User: A helix glutamine on this SnoaL-like domain-containing protein from Bacteroidota stands out because it meets the framework of my antibody Fv. How is the interface arranged around it?

Target: MDSTTTQETLHTIQNYLGALGQRDLEKLLTYFPENVDWLVPGNEEVAPWLGKKSTKKEVKAFFELLWANTEPLGAKIDHILAEDNHAVVTGEFSSRMTKTGKTYESLFSIHFTIENGLIIRYRLLEDSYGLVKALS

Starting Fv: VH: QVQLVQSGAEVKKPGASVKVSCKASGYTFTDSYINWVRQAPGQGLEWMGDIDVFYNFPQYDKKFQGRVTMTRDTSISTAYMELSRLRSDDTAVYYCARVLQERSYFGGFDVWGQGTTVTVSS VL: DIQMTQSPSFLSASVGDRVTITCRASQGIRNRLAWYQQKPEKAPKRLIYAASNLHSGVPSRFSGSGSGTEFTLTISSLQPEDFATYYCQQNRKLPDTFGQGTKLEIK

This is the structural model for those sequences.
């Protein structure tokens, strides 16, 4: 384990979380390369922002569509676990679905691979059944 | 010795912004959340948001979303709250208050800053 | 949002009296409740956390109880320095919400 690399990974994730919490999309996108390995699994017919993305433009569209369709009600970060250029952030969040008015509460984990201060691989896992129920 | 010391009083015009600082001492700053609470004259306490200092993750009451920014600088153990597009009903005393992360689920703000009076008048 | 309702809004009592202030949450919050004392022109001071735990240095005449949706703060023998405004606060779900306050005046 390289402690300098691990600290650089932690620092990148902290900055990403800052931009995410502020909902600063312009800054948030600076943490992604032009080509990215992105996946948020779930029912793409019900929640069209989900699925596989390959480009920064598609990542931008994910956040735009997500924030157009959900109102954040709160989140809590439980842990950042980082080792070399990999990290996992865990926690929980709550959102209101704009279309239905229903509340969606979920645990989450986000798995990152970082290279040169950029998120080259991104996996967000959440309660996909709960999301479908809240959107229906 | 655990202290949160806030910046001094501010007088602002409507439409301006204000940035209040909160300097922590006597403990490890990154072990805490810093919360911001305001109190309008003669009124109760209103939670505005917090920042997870270690994880650098701010979150806000929906009332302030879009107008508030909460940040921190760990090199000088200081948290900041900036409120923009000020209106006369933003006149209040603004407090910072701490929760230690190891005790966050038991809740409550165990240390408060002295407060910063912000007056918004034309 | 979880609404916190305190009663009474105002309370007048004599030194030595036992006083009780109640706080009701609009949803269950388990024991995620704190009590604060605020004197004029001062920052609030935490008295109780997790519904019933006394903050270090707070006199033992203060106690808290309750869980779920109904909570009480009790001062067993009121002292002159206890006149203040008292607030409850839930921290089960964001936003952290406060009760409207109870102003305690000494006769």
């Amino acid at each position: 384990m390289d402690s300098t690399t691990t600290q650089e990974t932690l620092h990148t994730i902290q900055n990403y979380l800052g931009a995410l919490g502020q909902r600063d999309l312009e800054k948030l996108l600076t943490y992604f390369p032009e080509n990215v390995d992105w996946l948020v699994p779930g029912n793409e017919e019900v929640a069209p922002w989900l699925g596989k993305k390959s480009t920064k433009k598609e990542v931008k569209a994910f956040f735009e569509l997500l924030w157009a369709n959900t109102e954040p009600l709160g989140a809590k970060i439980d842990h950042i676990l980082a080792e070399d250029n990999h990290a996992v952030v865990t926690g929980e969040f709550s959102s209101r679905m704009t279309k239905t008015g229903k509340t969606y509460e979920s645990l989450f984990s986000i798995h990152f691979t970082i290279e040169n201060g950029l998120i080259i691989r991104y996996r967000l896992l959440e309660d996909s059944y709960g999301l479908v129920k809240a959107l229906s | 010795q655990v202290q949160l010391v806030q910046s001094g009083a501010e007088v602002k015009k409507p439409g301006a912004s204000v940035k209040v600082s909160c300097k922590a001492s006597g403990y490890t700053f990154t072990d805490s959340y810093i919360n911001w609470v305001r109190q309008a004259p003669g009124q109760g306490l209103e939670w505005m948001g917090d920042i997870d200092v270690f994880y650098n993750f701010p979150q806000y009451d929906k009332k302030f979303q879009g107008r508030v920014t909460m940040t921190r600088d760990t090199s000088i153990s200081t948290a900041y709250m900036e409120l923009s597009r000020l209106r006369s009903d933003d006149t209040a005393v603004y407090y910072c208050a701490r929760v230690l992360q190891e005790r966050s689920y038991f809740g409550g703000f165990d240390v408060w800053g002295q407060g910063t009076t912000v007056t918004v008048s034309s | 949002d979880i609404q916190m309702t305190q009663s009474p809004s105002f309370l007048s009592a004599s030194v030595g009296d036992r006083v009780t202030i109640t706080c009701r949450a609009s949803q269950g919050i388990r024991n995620r409740l704190a009590w604060y004392q605020q004197k004029p022109e001062k920052a609030p001071k935490r008295l109780i956390y997790a519904a019933s735990n006394l903050h270090s240095g707070v006199p033992s005449r203060f106690s808290g109880s309750g869980s779920g949706t109904e909570f009480t703060l009790t001062i067993s023998s009121l002292q002159p320095e206890d006149f203040a405004t008292y607030y409850c606060q839930q921290n089960r779900k964001l936003p952290d919400t406060f009760g409207q306050g109870t102003k305690l005046e000494i006769k």

Reply: That is target Q22, which hydrogen-bonds with VH Y60, T69 and the backbone of V68, numbering sequentially along each chain. Nearby, CDR-H2 spans the target's helix from Q14 to G21 and its strand from A75 to I80, while VL K93 forms a salt bridge with target E105. All structures and outcomes here come from computational prediction rather than measurement.

User: Taking the best design so far as the parent, does VH F54E gain or lose affinity?

Reply: It gains predicted affinity and becomes the parent. Both residues at this CDR-H2 position hydrogen-bond to target Q14 through their backbone, so the contacts do not explain the gain. Glutamate may simply suit a spot where the ring has no target surface to cover.

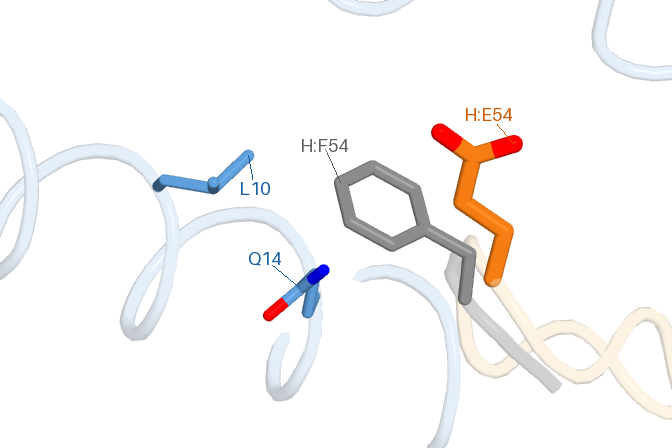
VH F54E near target L10 and Q14, with the old side chain gray, the new one orange and target residues blue. Here and below, any dashes link polar atoms that lie close in one sampled model; some don't hold up in repeat predictions, and the text doesn't count them.

User: Would VH S104M count as affinity-maturing?

Reply: No, it is predicted to erode affinity. The CDR-H3 serine only grazes target K76, and with methionine the Fv cannot be placed reliably. The longer, nonpolar side chain may sit poorly beside that lysine.

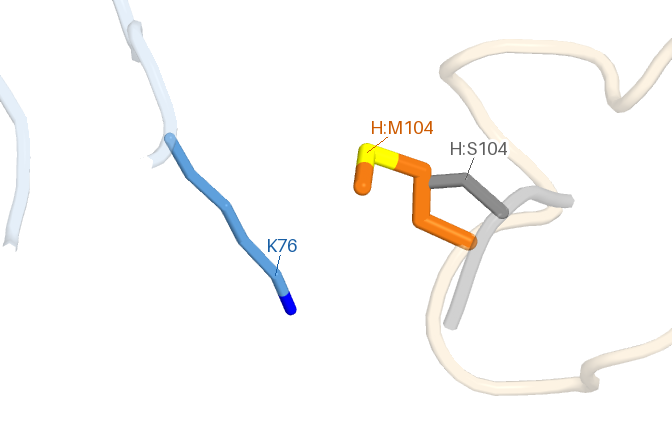
VH S104M beside target K76.

User: How do you rate VH N56T?

Reply: Very harmful, most likely. In the modelled parent, this CDR-H2 asparagine rests against target Q14 and hydrogen-bonds to its backbone, while its own backbone bonds with that of target G18. The candidate has no dependable binding pose. Threonine branches close to the main chain and may not reproduce that fit.

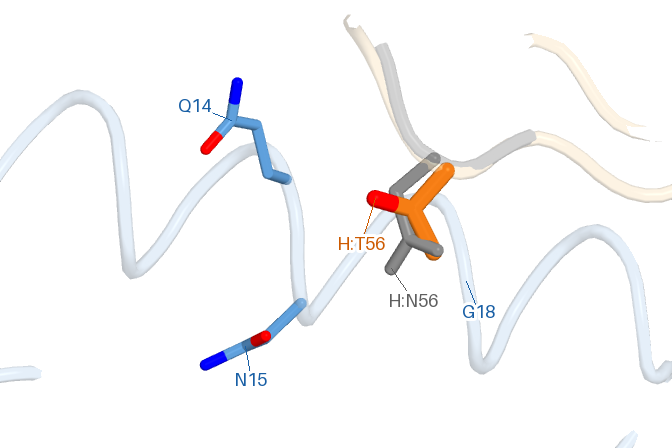
VH N56T laid onto the parent's pose, with target Q14, N15 and G18.

User: Does VH P58I gain or lose affinity against the parent?

Reply: It loses a great deal of predicted affinity. The CDR-H2 proline lies against target G21, where the lack of a side chain allows a close approach to the helix. Isoleucine leaves the pose uncertain, perhaps because it adds bulk and removes proline's restraint on the loop.

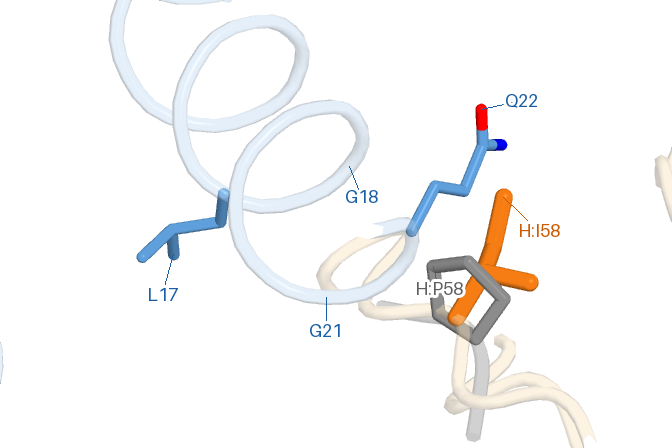
VH P58I with target L17, G18, G21 and Q22.

User: Would VH Q101R mature affinity?

Reply: Yes, by a large predicted margin, and this candidate becomes the parent. The CDR-H3 glutamine has no consistent target contact, whereas arginine hydrogen-bonds to the backbone of target I77. Its length and hydrogen-bond donors probably let it reach a strand carbonyl that glutamine misses.

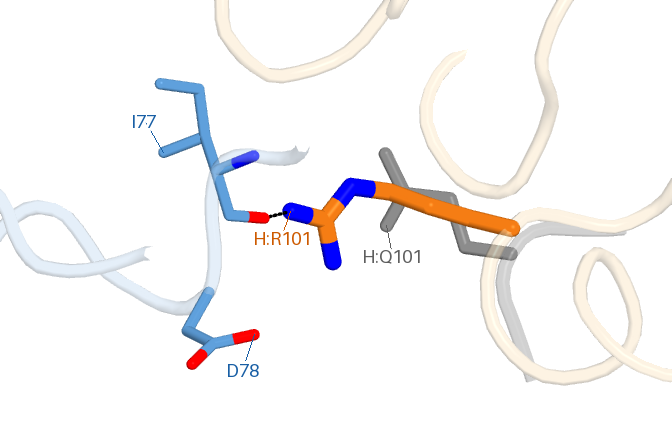
VH Q101R with target I77 and D78.

User: How does VL D96L rate as a replacement?

Reply: Probably harmful to binding, according to the prediction. Neither side chain keeps contact with the target from this CDR-L3 position, so the interface offers no direct explanation.

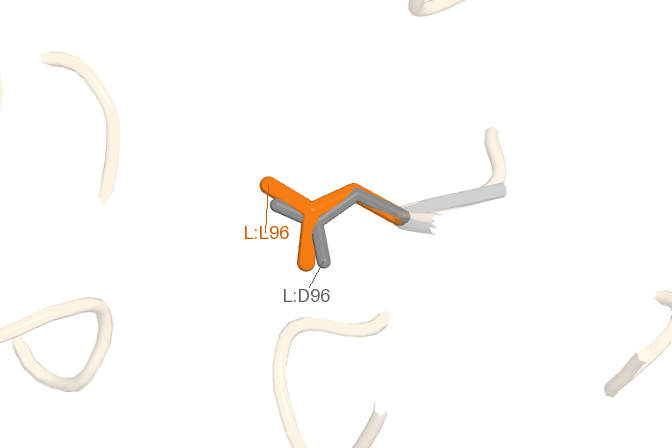
VL D96L, with no target residue close enough to draw.

User: Does affinity rise or fall with VH N56I?

Reply: It is predicted to fall. Isoleucine still leans on target Q14, but the hydrogen bonds to the Q14 and G18 backbones disappear. Elsewhere, VH Y105 gains packing and a hydrogen bond with target E92, and VL D1 approaches the similarly charged target E71. The loss suggests that packing alone cannot replace asparagine's bonding to the helix.

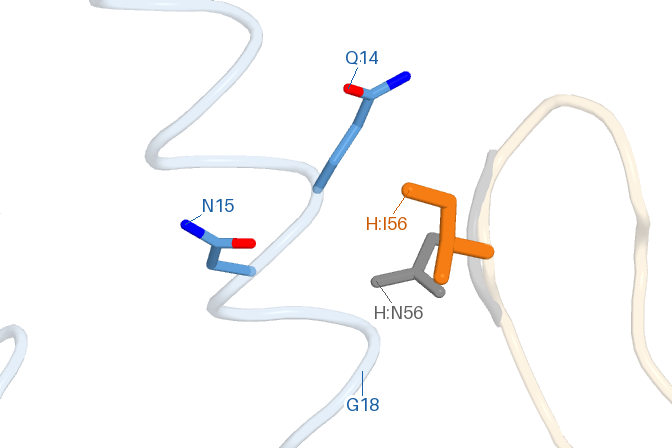
VH N56I with target Q14, N15 and G18.

User: Is VH Q59Y an affinity-maturing replacement?

Reply: No, it sharply erodes predicted affinity. The CDR-H2 glutamine lies over target G74 and A75 and hydrogen-bonds to the A75 backbone. No trustworthy pose emerges with tyrosine, whose rigid ring may be unable to fit and bond against the strand in the same way.

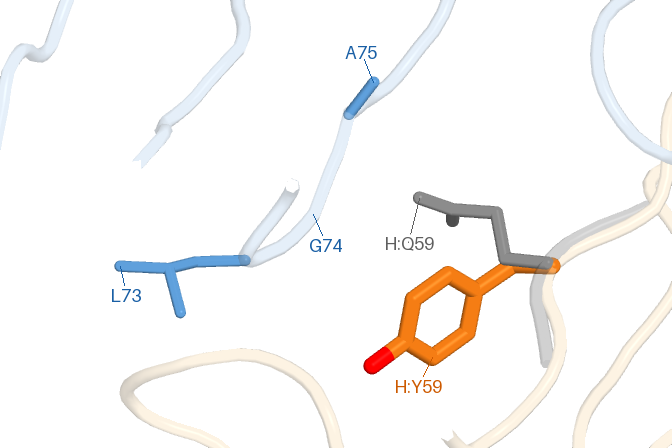
VH Q59Y laid onto the parent's pose, with target L73, G74 and A75.

User: What is your rating of VH N56D?

Reply: Most likely very harmful to predicted binding, and the complex has no well-defined arrangement. Aspartate keeps asparagine's shape but trades the amide for a charged group that cannot donate a hydrogen bond. Together with threonine and isoleucine, it suggests that the backbone of target Q14 needs a precisely placed donor.

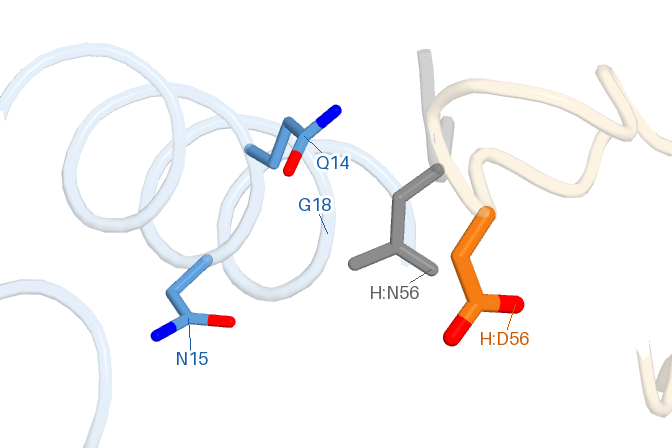
VH N56D with target Q14, N15 and G18.

User: Does the VH F57W candidate gain or lose affinity?

Reply: It loses heavily in the prediction. This CDR-H2 phenylalanine nestles between helix and strand, against target L17, G21, A75 and I77. With tryptophan the placement becomes unreliable, plausibly because the nonpolar pocket is too small for a double ring.

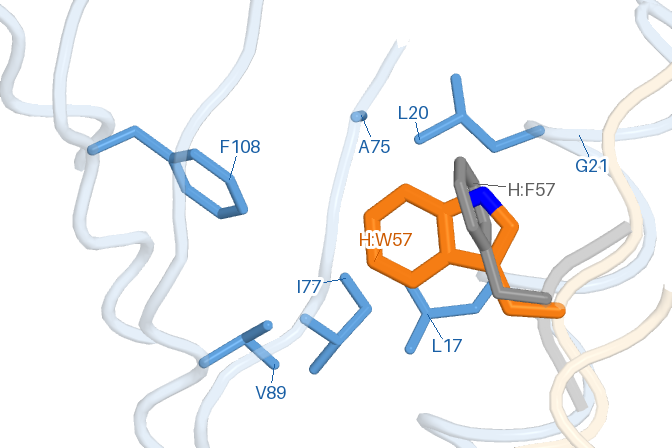
VH F57W laid onto the parent's pose, with target L17, L20, G21, A75, I77, V89 and F108.

User: Would you call VH E54D affinity-maturing?

Reply: No, computed affinity declines. The backbone hydrogen bond to target Q14 persists, and VL K93 even regains a salt bridge with target E105 that the parent lacks. These contacts leave the preference for the longer glutamate unexplained.

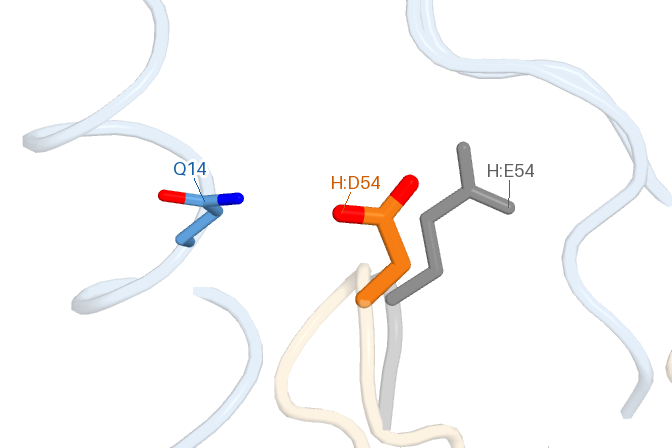
VH E54D beside target Q14.

User: How would you rate VL K93F?

Reply: Strongly beneficial to predicted binding, so it becomes the parent. The CDR-L3 lysine only brushes target L73, T103 and E105, whereas phenylalanine settles against them and target S94. A broad ring probably covers this strand surface better than a flexible, charged chain. The gain comes despite VL D1 moving near the negative charge of target E71.

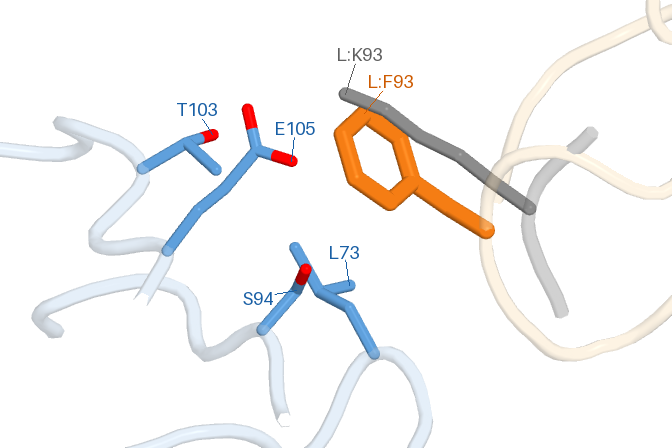
VL K93F with target L73, S94, T103 and E105.

User: Is affinity gained or lost with VH G108S?

Reply: Neither; predicted affinity is about the same, and the parent keeps glycine. Neither residue engages the target steadily from this part of CDR-H3, which may be why the small addition is tolerated.

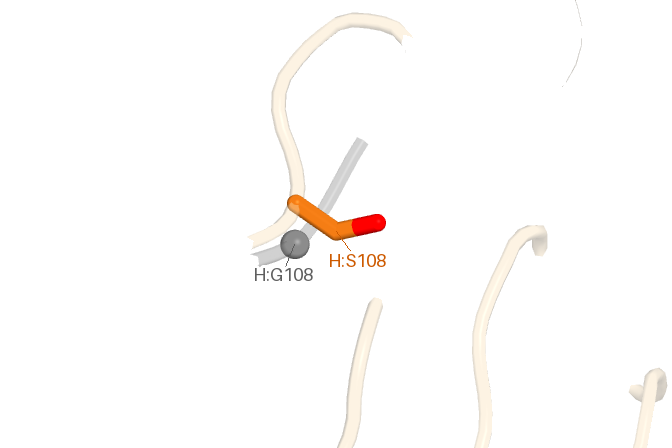
VH G108S, with no target residue close enough to draw.

User: Would VL F93V mature affinity?

Reply: No, it is expected to erode it. Valine still touches target L73 but gives up S94, T103 and E105. VH Y105 picks up packing and a hydrogen bond with target E92, without making up the difference. Being nonpolar seems insufficient here without the ring's reach.

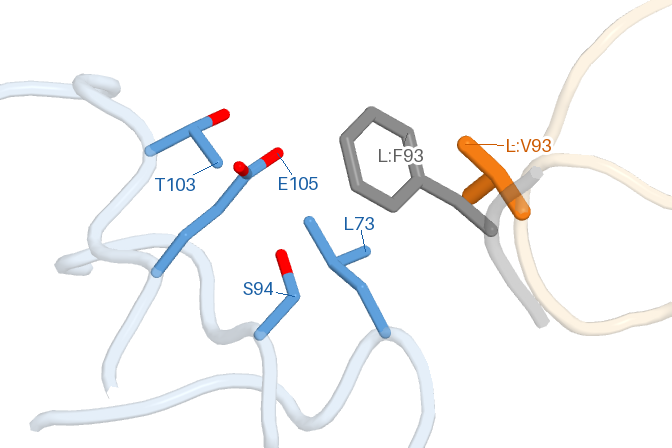
VL F93V with target L73, S94, T103 and E105.

User: Which design is best overall?

Reply: The one carrying VH F54E + VH Q101R + VL K93F. Its predicted binding is far better than the starting Fv's, and its interface is modelled with confidence.

Final Fv: VH: QVQLVQSGAEVKKPGASVKVSCKASGYTFTDSYINWVRQAPGQGLEWMGDIDVEYNFPQYDKKFQGRVTMTRDTSISTAYMELSRLRSDDTAVYYCARVLRERSYFGGFDVWGQGTTVTVSS VL: DIQMTQSPSFLSASVGDRVTITCRASQGIRNRLAWYQQKPEKAPKRLIYAASNLHSGVPSRFSGSGSGTEFTLTISSLQPEDFATYYCQQNRFLPDTFGQGTKLEIK

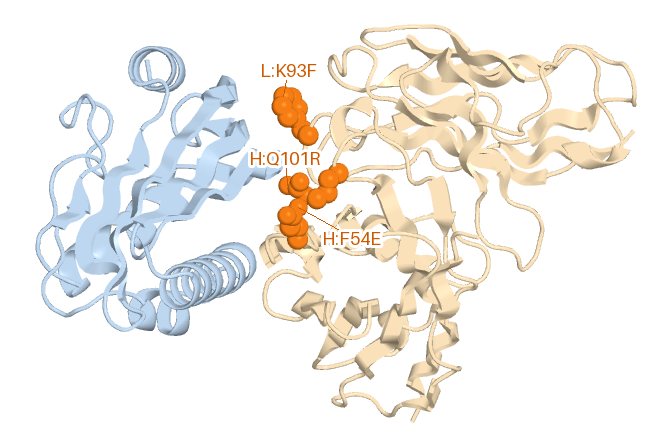
The whole final complex, with the target pale blue, the binder pale orange and the side chains of VH E54, VH R101 and VL F93 as orange spheres.

User: What does this target want from a binder?

Reply: The predictions favor a closely fitted CDR-H2: asparagine at VH 56 bonding to the helix backbone, phenylalanine at VH 57 between helix and strand, proline at VH 58 against target G21, and glutamine at VH 59 bonding to target A75. VH Y55 and the framework around target Q22 add contacts, though no candidate tests them.

Around that core, they favor arginine at VH 101 to reach the backbone of target I77, and an aromatic ring at VL 93 to cover the patch around target L73. They also prefer glutamate at VH 54 and aspartate at VL 96, for reasons the contacts do not reveal.

They argue against methionine at VH 104 and valine at VL 93, and most strongly against replacing the VH 56 amide or putting bulkier side chains at VH 57 to 59.